Scientist: How does a nanobody grip a site that mixes a glycine-rich loop, offering mostly backbone, with hydrophobic and acidic side chains? That is the problem posed by our target, a VOC family protein.

Target sequence: MHAINWFEIPVLDLDRAIRFYETLFATPLQRTDCGGGMAIFPYQEGGVGGGLVQSDSISPAASGVLPYLNAKDGLDTLLGRLQTLGASITLPKTEISPEIGHIAIFIDSEGNRIGLHQEP

Starting nanobody: ELQLVESGGGLVQAGGSLTVSCAASGFTFKKYVDGWSRQAPGKERELVAYIFFFGITGYEDTVKGRFTISRDNAKNTLYLQMNSLKPEDTAMYYCAREDFATNGKDYWGQGTQVTVSG

Predicted complex (target, then binder):
């Protein structure tokens, strides 16, 4: 049981956003063939999936809802990739507690504020 | 069997309106996108409009404000309302559904012809 079933990150330039997130997570995103304007993060059945969405009805923002994406490769690794991408890291690697783990916050290629969370 | 069947195409005068429909059957996907694409003779197929399973829509620039995509989940039917039709809209119109959870397998209908004269 998850508090979220699906998430969508708005983008202005889908190609640019795909390159950004594929580099950040070192994994390909799945484009849609029949419904352009979306790319899907890999996820497993029973988990939570989501995607990058280009639509007139939603816009990137550096404020508002703050999703924390899973830093499974390790937060240090992802922060290194963010620096190589030239992304703004607005909160550096920060321990919340030994039980909760570490977070960081960055601005993506589209101007969205996005969190990262690494469990202990 | 998974099927998408388009209907409602026809001949219409420039400036007129037409709705095409797409009946979907056999699908059990929960996370997907539906779309309408079109192909004019000698041209590549182009995406016209799409609607995500939670209802966010998108449109190709040349149809914005004239075309509206919608879905009736109770009837399992996708619609494209086309207003202010132009001869340039003449094409075979295809509906499609793509499942997000199974590596993007897509399913396409056979198409319905829309011809705009005048």
């Amino acid at each position: 049981m998850h508090a979220i079933n699906w998430f969508e990150i708005p983008v202005l330039d889908l190609d640019r956003a795909i390159r950004f997130y594929e580099t950040l997570f070192a994994t390909p995103l799945q484009r849609t063939d029949c419904g352009g304007g979306m790319a899907i993060f890999p996820y497993q059945e029973g988990g939570v999936g989501g995607g990058l969405v280009q639509s007139d009805s939603i816009s990137p923002a550096a404020s508002g809802v703050l999703p924390y994406l899973n830093a499974k490769d390790g937060l240090d690794t992802l922060l290194g990739r963010l620096q190589t991408l030239g992304a703004s890291i607005t909160l550096p690697k920060t321990e919340i507690s030994p039980e909760i783990g570490h977070i960081a916050i960055f601005i993506d290629s589209e101007g969205n504020r996005i969190g990262l969370h690494q469990e202990p | 069997e998974l099927q998408l069947v388009e209907s409602g195409g026809g001949l219409v005068q420039a400036g007129g309106s037409l709705t095409v429909s797409c009946a979907a059957s056999g699908f059990t996907f929960k996370k997907y996108v539906d779309g309408w694409s079109r192909q004019a003779p000698g041209k590549e197929r182009e995406l016209v409009a799409y609607i995500f399973f939670f209802g966010i829509t998108g449109y190709e620039d040349t149809v914005k404000g004239r075309f509206t995509i919608s879905r009736d989940n109770a009837k399992n039917t996708l619609y494209l309302q086309m207003n202010s039709l132009k001869p340039e809209d003449t094409a075979m119109y295809y509906c499609a559904r793509e499942d997000f959870a199974t590596n993007g397998k897509d399913y396409w209908g056979q198409g319905t012809q829309v011809t705009v004269s005048g």

Colleague: We can compare each candidate with the parent, the best design so far, numbering residues sequentially along each chain rather than by an antibody scheme. The structures and binding outcomes are all predictions, with no measurements behind them.

Scientist: Does changing the binder's alanine 101 to histidine enhance binding?

Colleague: No, predicted binding is essentially unaltered, so the parent stays. In CDR3, Ala101 only grazes target Tyr43 and Glu45, and histidine just as lightly brushes Gln30 and Tyr43. The ring appears to find little to hold.

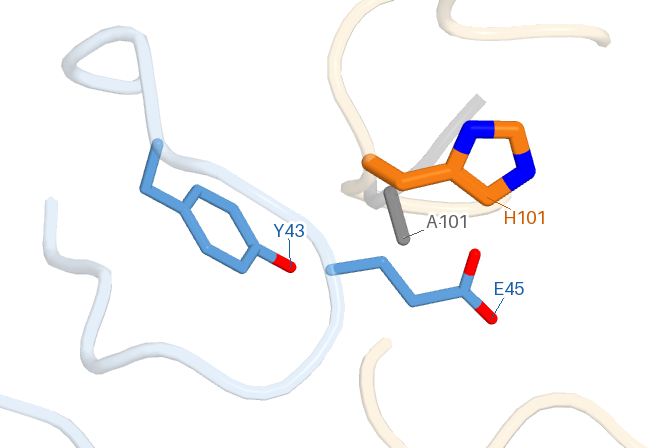
Alanine 101 to histidine, with the old side chain gray, the new one orange, and target residues Tyr43 and Glu45 blue. Only one of the repeated predictions is pictured each time, with dashes for its possible hydrogen bonds; a bond that most other predictions lack is treated as absent in the text.

Scientist: Gain, loss or no change from glutamate 98 to methionine?

Colleague: A predicted loss. Glu98, in CDR3, rests against target Thr32 and hydrogen-bonds to the backbone of Asp33 and Cys34. The methionine candidate cannot be placed reliably, but losing the carboxylate that accepts those bonds is a plausible cause.

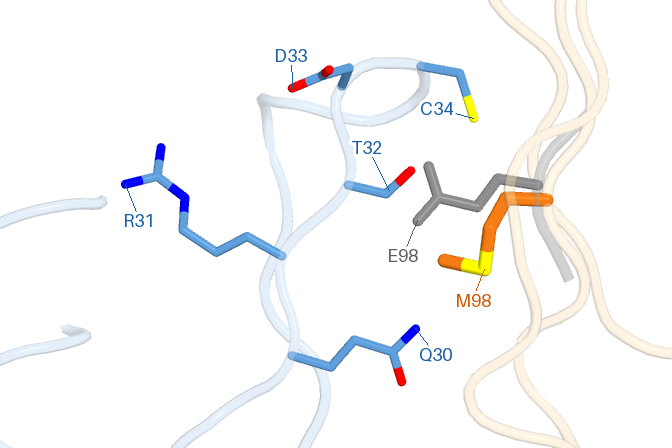
Glutamate 98 to methionine, with target Thr32, Asp33 and Cys34.

Scientist: Does tyrosine 50 to proline compromise binding relative to the parent?

Colleague: No, it is predicted to match the parent, which we keep. Tyr50, in CDR2, lies along target Gly35, Gly36 and Gly37 and hydrogen-bonds to the backbone of Gln54. Proline retains only Gly35, while binder Phe52 picks up Gly37 and binder Phe53 loses target Trp6. The contacts don't explain why this costs so little.

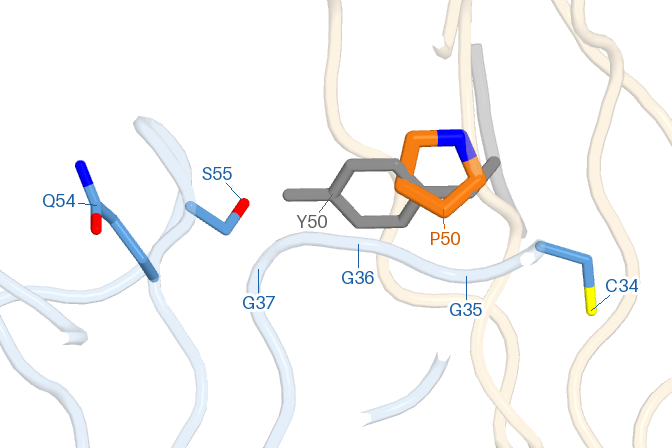
Tyrosine 50 to proline, with target Gly35, Gly36, Gly37 and Gln54.

Scientist: How does tyrosine 50 to glutamine affect the favourability of binding?

Colleague: It goes down in the prediction, and no dependable bound structure emerges. Flexible glutamine may be a poor substitute for a ring lying against the target's glycines.

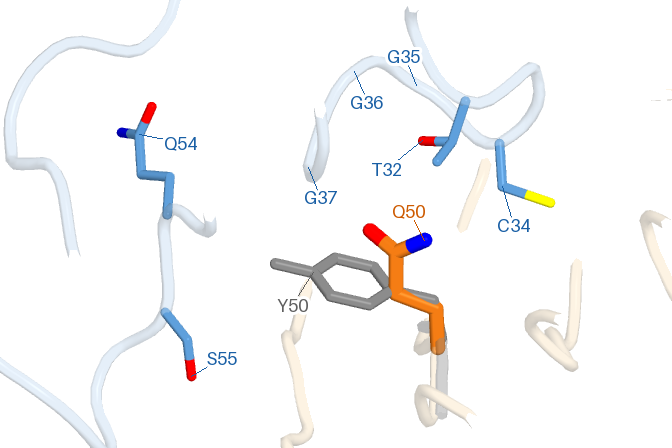
Tyrosine 50 to glutamine, with target Gly35, Gly36, Gly37 and Gln54.

Scientist: Is tyrosine 50 to leucine enhancing, neutral or detrimental?

Colleague: Detrimental to predicted affinity, with the new contacts uncertain. Hydrophobicity alone seems insufficient against the glycine loop. Tyrosine and proline both have rings, so shape or rigidity may matter, though that is an inference.

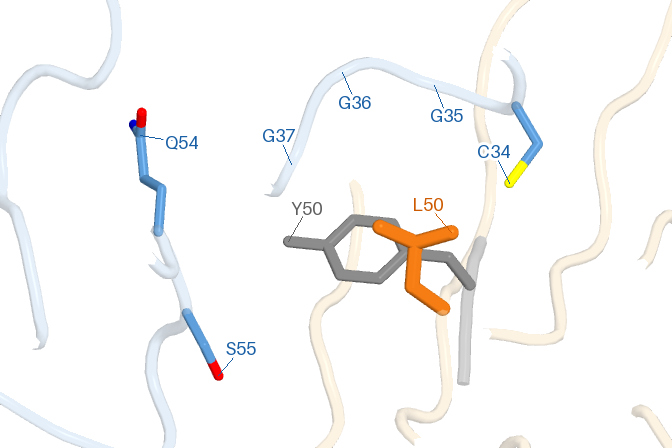
Tyrosine 50 to leucine, with target Gly35, Gly36, Gly37 and Gln54.

Scientist: Does asparagine 103 to glycine tend to improve or spoil binding?

Colleague: It seems to do neither, as modelled. This CDR3 residue only skims target Gln30 before and after, so its amide probably contributes little.

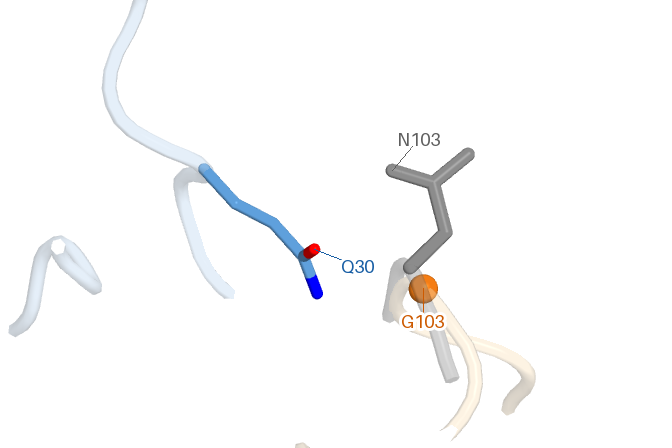
Asparagine 103 to glycine, with target Gln30.

Scientist: Does asparagine 103 to serine enhance binding?

Colleague: No, computed binding is about the same. Serine loses even the faint touch on target Gln30, consistent with a peripheral position. The starting design remains the parent.

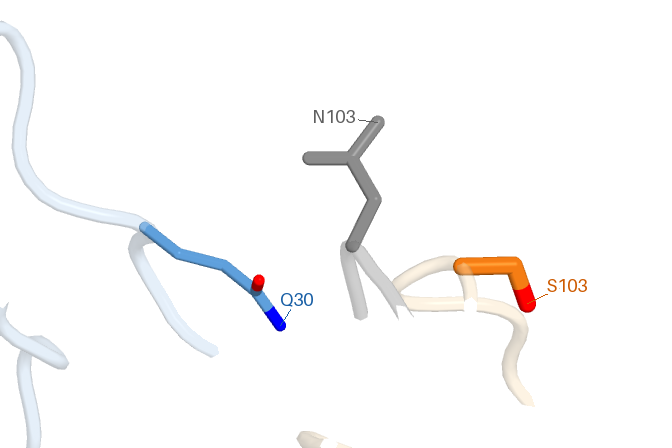
Asparagine 103 to serine, with target Gln30.

Scientist: Gain, loss or no change from alanine 96 to methionine?

Colleague: A loss, by prediction. Ala96, at the base of CDR3, sits against target Cys34. There is no trustworthy placement for this candidate, but I suspect a space that suits a methyl group cannot take a long side chain.

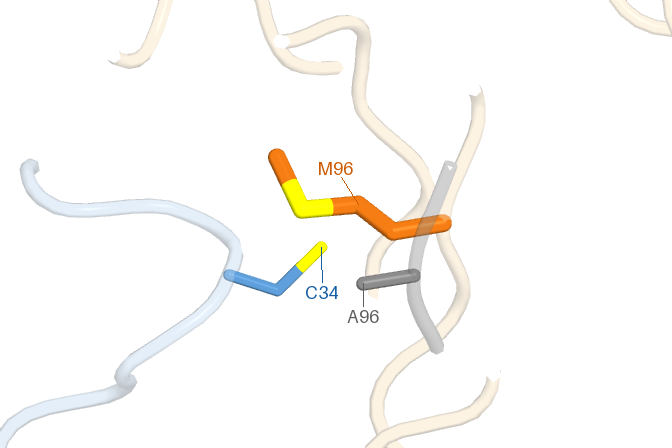
Alanine 96 to methionine, with target Cys34.

Scientist: Does phenylalanine 100 to leucine compromise binding?

Colleague: No, it is a predicted improvement and becomes the parent. Phe100, in CDR3, contacts target Trp6, Thr32, Met38 and Ile40, whereas leucine keeps just Trp6 and Ile40. Elsewhere, binder Val33 gains target Cys34, binder Phe52 gains target Thr32, and binder Thr102 hydrogen-bonds to the backbone of target Tyr43. Hydrogen bonds from binder Tyr50 and Thr57 to target Gln54 and Ser55, respectively, disappear. The smaller side chain may let the nanobody settle differently while still covering the hydrophobic patch.

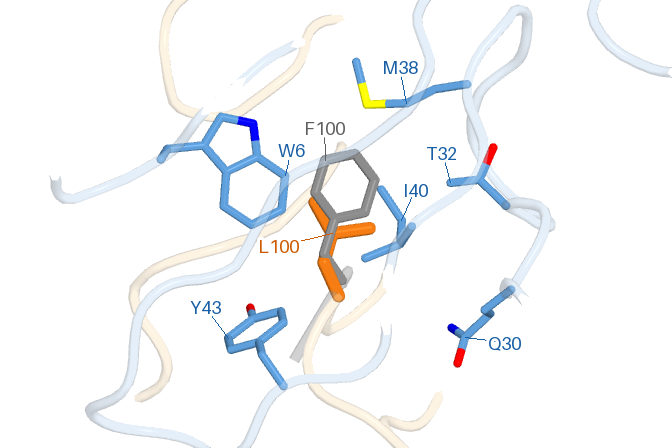
Phenylalanine 100 to leucine, with target Trp6, Thr32, Met38 and Ile40.

Scientist: On that parent, how does glutamate 98 to lysine affect the favourability of binding?

Colleague: It is predicted to fall steeply. Glu98 now nestles against target Thr32, Asp33 and Cys34, keeping its bonds to their stretch of backbone. A positive charge might look attractive beside Asp33, but lysine cannot accept hydrogen bonds from backbone NH groups. That probably matters more, although the new arrangement is unresolved.

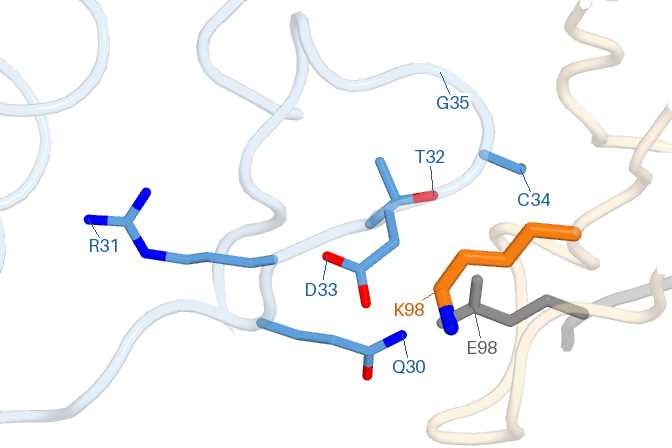
Glutamate 98 to lysine, with target Thr32, Asp33 and Cys34.

Scientist: How would you classify tyrosine 50 to glutamine with Leu100 in the binder?

Colleague: Strongly detrimental in the prediction. Here Tyr50 covers target Gly35 and Gly36 and hydrogen-bonds to the Gly36 backbone. Glutamine again yields no convincing complex, suggesting that a polar tip alone cannot stand in for tyrosine.

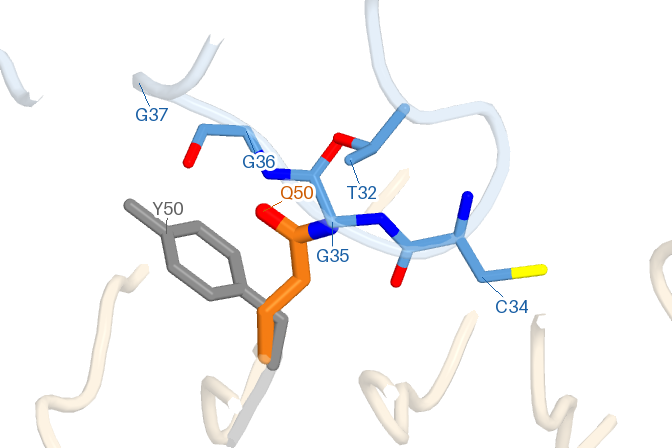
Tyrosine 50 to glutamine, laid onto the earlier design's pose, with target Gly35, Gly36 and Gly37.

Scientist: Does glutamate 98 to arginine tend to improve or spoil binding?

Colleague: It is expected to spoil it badly, and the bound geometry is uncertain. Like methionine and lysine, arginine lacks the carboxylate that engages the backbone of target Asp33 and Cys34. I infer that those bonds outweigh any repulsion between the neighbouring acids.

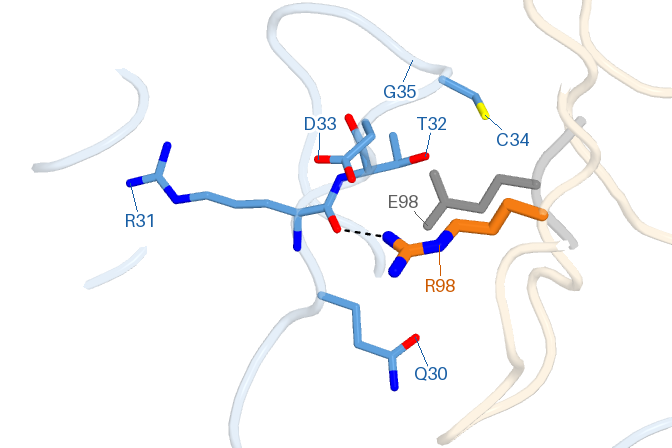
Glutamate 98 to arginine, with target Thr32, Asp33 and Cys34.

Scientist: Does arginine 97 to glycine enhance binding?

Colleague: No, it greatly reduces predicted binding. Arg97 hardly reaches target Cys34, and the candidate has no reliable placement, so contacts don't explain this. Arginine may support the shape of CDR3, which glycine could loosen.

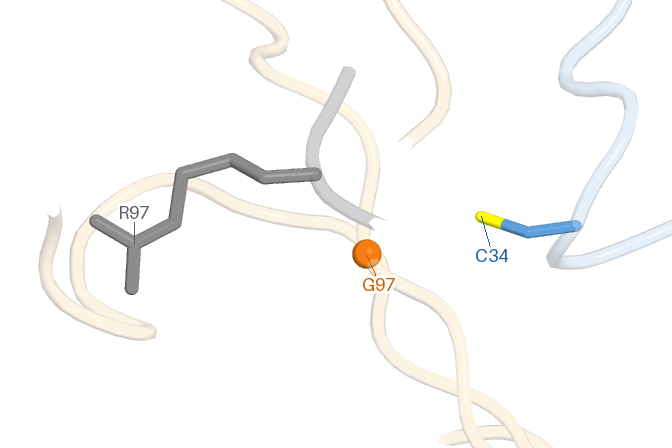
Arginine 97 to glycine, with target Cys34.

Scientist: Gain, loss or no change from phenylalanine 52 to threonine?

Colleague: No appreciable change is predicted, so the parent stays. Phe52, in CDR2, touches target Thr32 and Met38, and threonine keeps Met38. Binder Val33 trades target Cys34 for Met38, binder Leu47 trades Gly35 for Gly36, and binder Tyr50 gains Gly37 while losing its hydrogen bond to Gly36. These exchanges may roughly cancel.

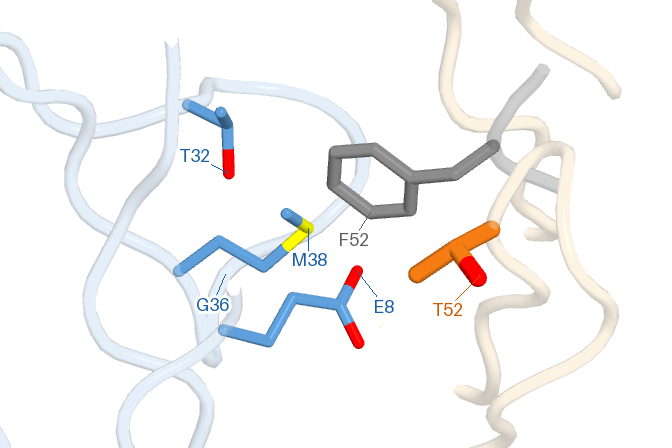
Phenylalanine 52 to threonine, with target Thr32, Gly36 and Met38.

Scientist: Does isoleucine 56 to arginine compromise binding?

Colleague: No, modelled binding improves, and this candidate becomes the parent. Ile56, in CDR2, makes only glancing contact with target Glu8. Arginine forms a salt bridge with that strand residue and leans against target Val53. Its reach and charge seem to outweigh the contacts lost between binder Val33 and target Thr32, and between binder Trp108 and target Cys34.

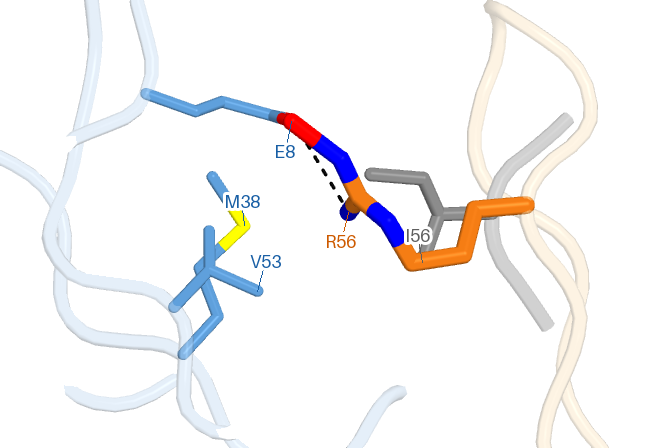
Isoleucine 56 to arginine, with target Glu8, Met38 and Val53.

Scientist: How does phenylalanine 54 to asparagine affect the favourability of binding?

Colleague: It goes up in the prediction, and the replacement is carried forward. Phe54, in CDR2, lies against target Trp6, whereas asparagine hydrogen-bonds to Glu8. Binder Val33 also regains target Thr32, while binder Lys31 loses target Tyr43. Another polar partner for Glu8 may be worth more than the ring, since other binder residues still cover Trp6.

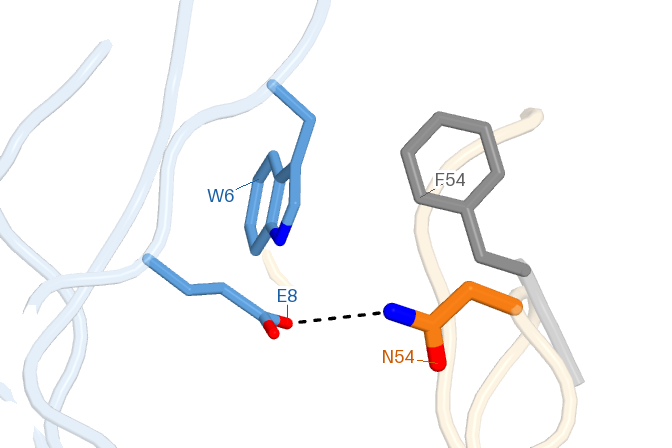
Phenylalanine 54 to asparagine, with target Trp6 and Glu8.

Scientist: Is aspartate 106 to threonine enhancing, neutral or detrimental?

Colleague: Neutral for predicted affinity, so it is not kept. Asp106, in CDR3, touches target Asp33 and Cys34, bringing like charges together. Threonine removes that pairing and hydrogen-bonds to Asp33, but both it and binder Glu98 lose their close fit against Cys34. The effects may offset each other.

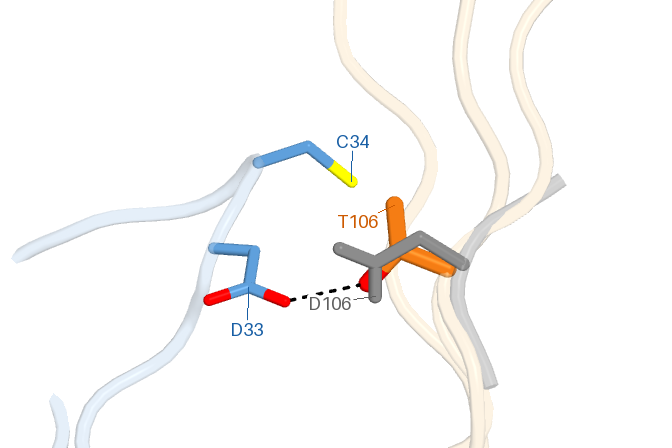
Aspartate 106 to threonine, with target Asp33 and Cys34.

Scientist: Which candidate ranks best overall?

Colleague: The one combining phenylalanine 100 to leucine, isoleucine 56 to arginine and phenylalanine 54 to asparagine. Its predicted binding is far better than the starting design's, with moderate confidence in the modelled interface.

Its sequence: ELQLVESGGGLVQAGGSLTVSCAASGFTFKKYVDGWSRQAPGKERELVAYIFFNGRTGYEDTVKGRFTISRDNAKNTLYLQMNSLKPEDTAMYYCAREDLATNGKDYWGQGTQVTVSG

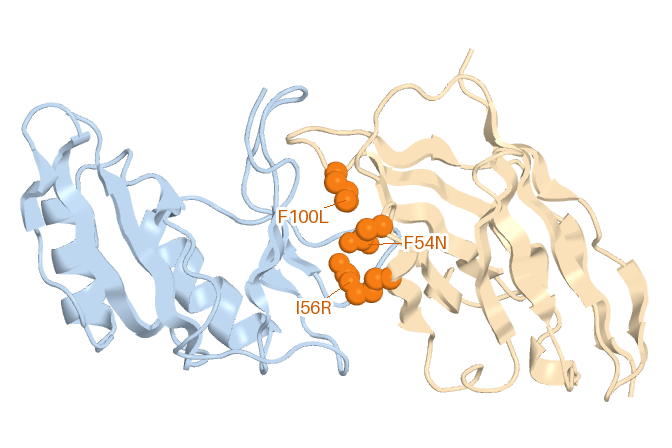
The whole final complex, with the target pale blue, the binder pale orange, and the changed side chains Asn54, Arg56 and Leu100 as orange spheres.

Scientist: What does this target want from a binder?

Colleague: Along the target loop from Thr32 to Gly36, the predictions favor a carboxylate at binder position 98 to bond with the backbone, a small residue at 96, and tyrosine at 50, although proline is tolerated in the starting design. Binder Val33 and framework Leu47 add nonpolar contact there. For target Trp6 and Ile40, they favor leucine over phenylalanine at 100, with binder Lys31 and Phe53 also against Trp6. For target Glu8, they favor polar partners, arginine at 56 and asparagine at 54. Binder Ala101 and Thr102 add hydrogen bonds to target Tyr43.

The replacements at binder positions 52, 101, 103 and 106 make little predicted difference. The ones to avoid are methionine at 96, glutamine or leucine at 50, glycine at 97, and methionine, lysine or arginine at 98, however inviting a positive charge looks beside target Asp33.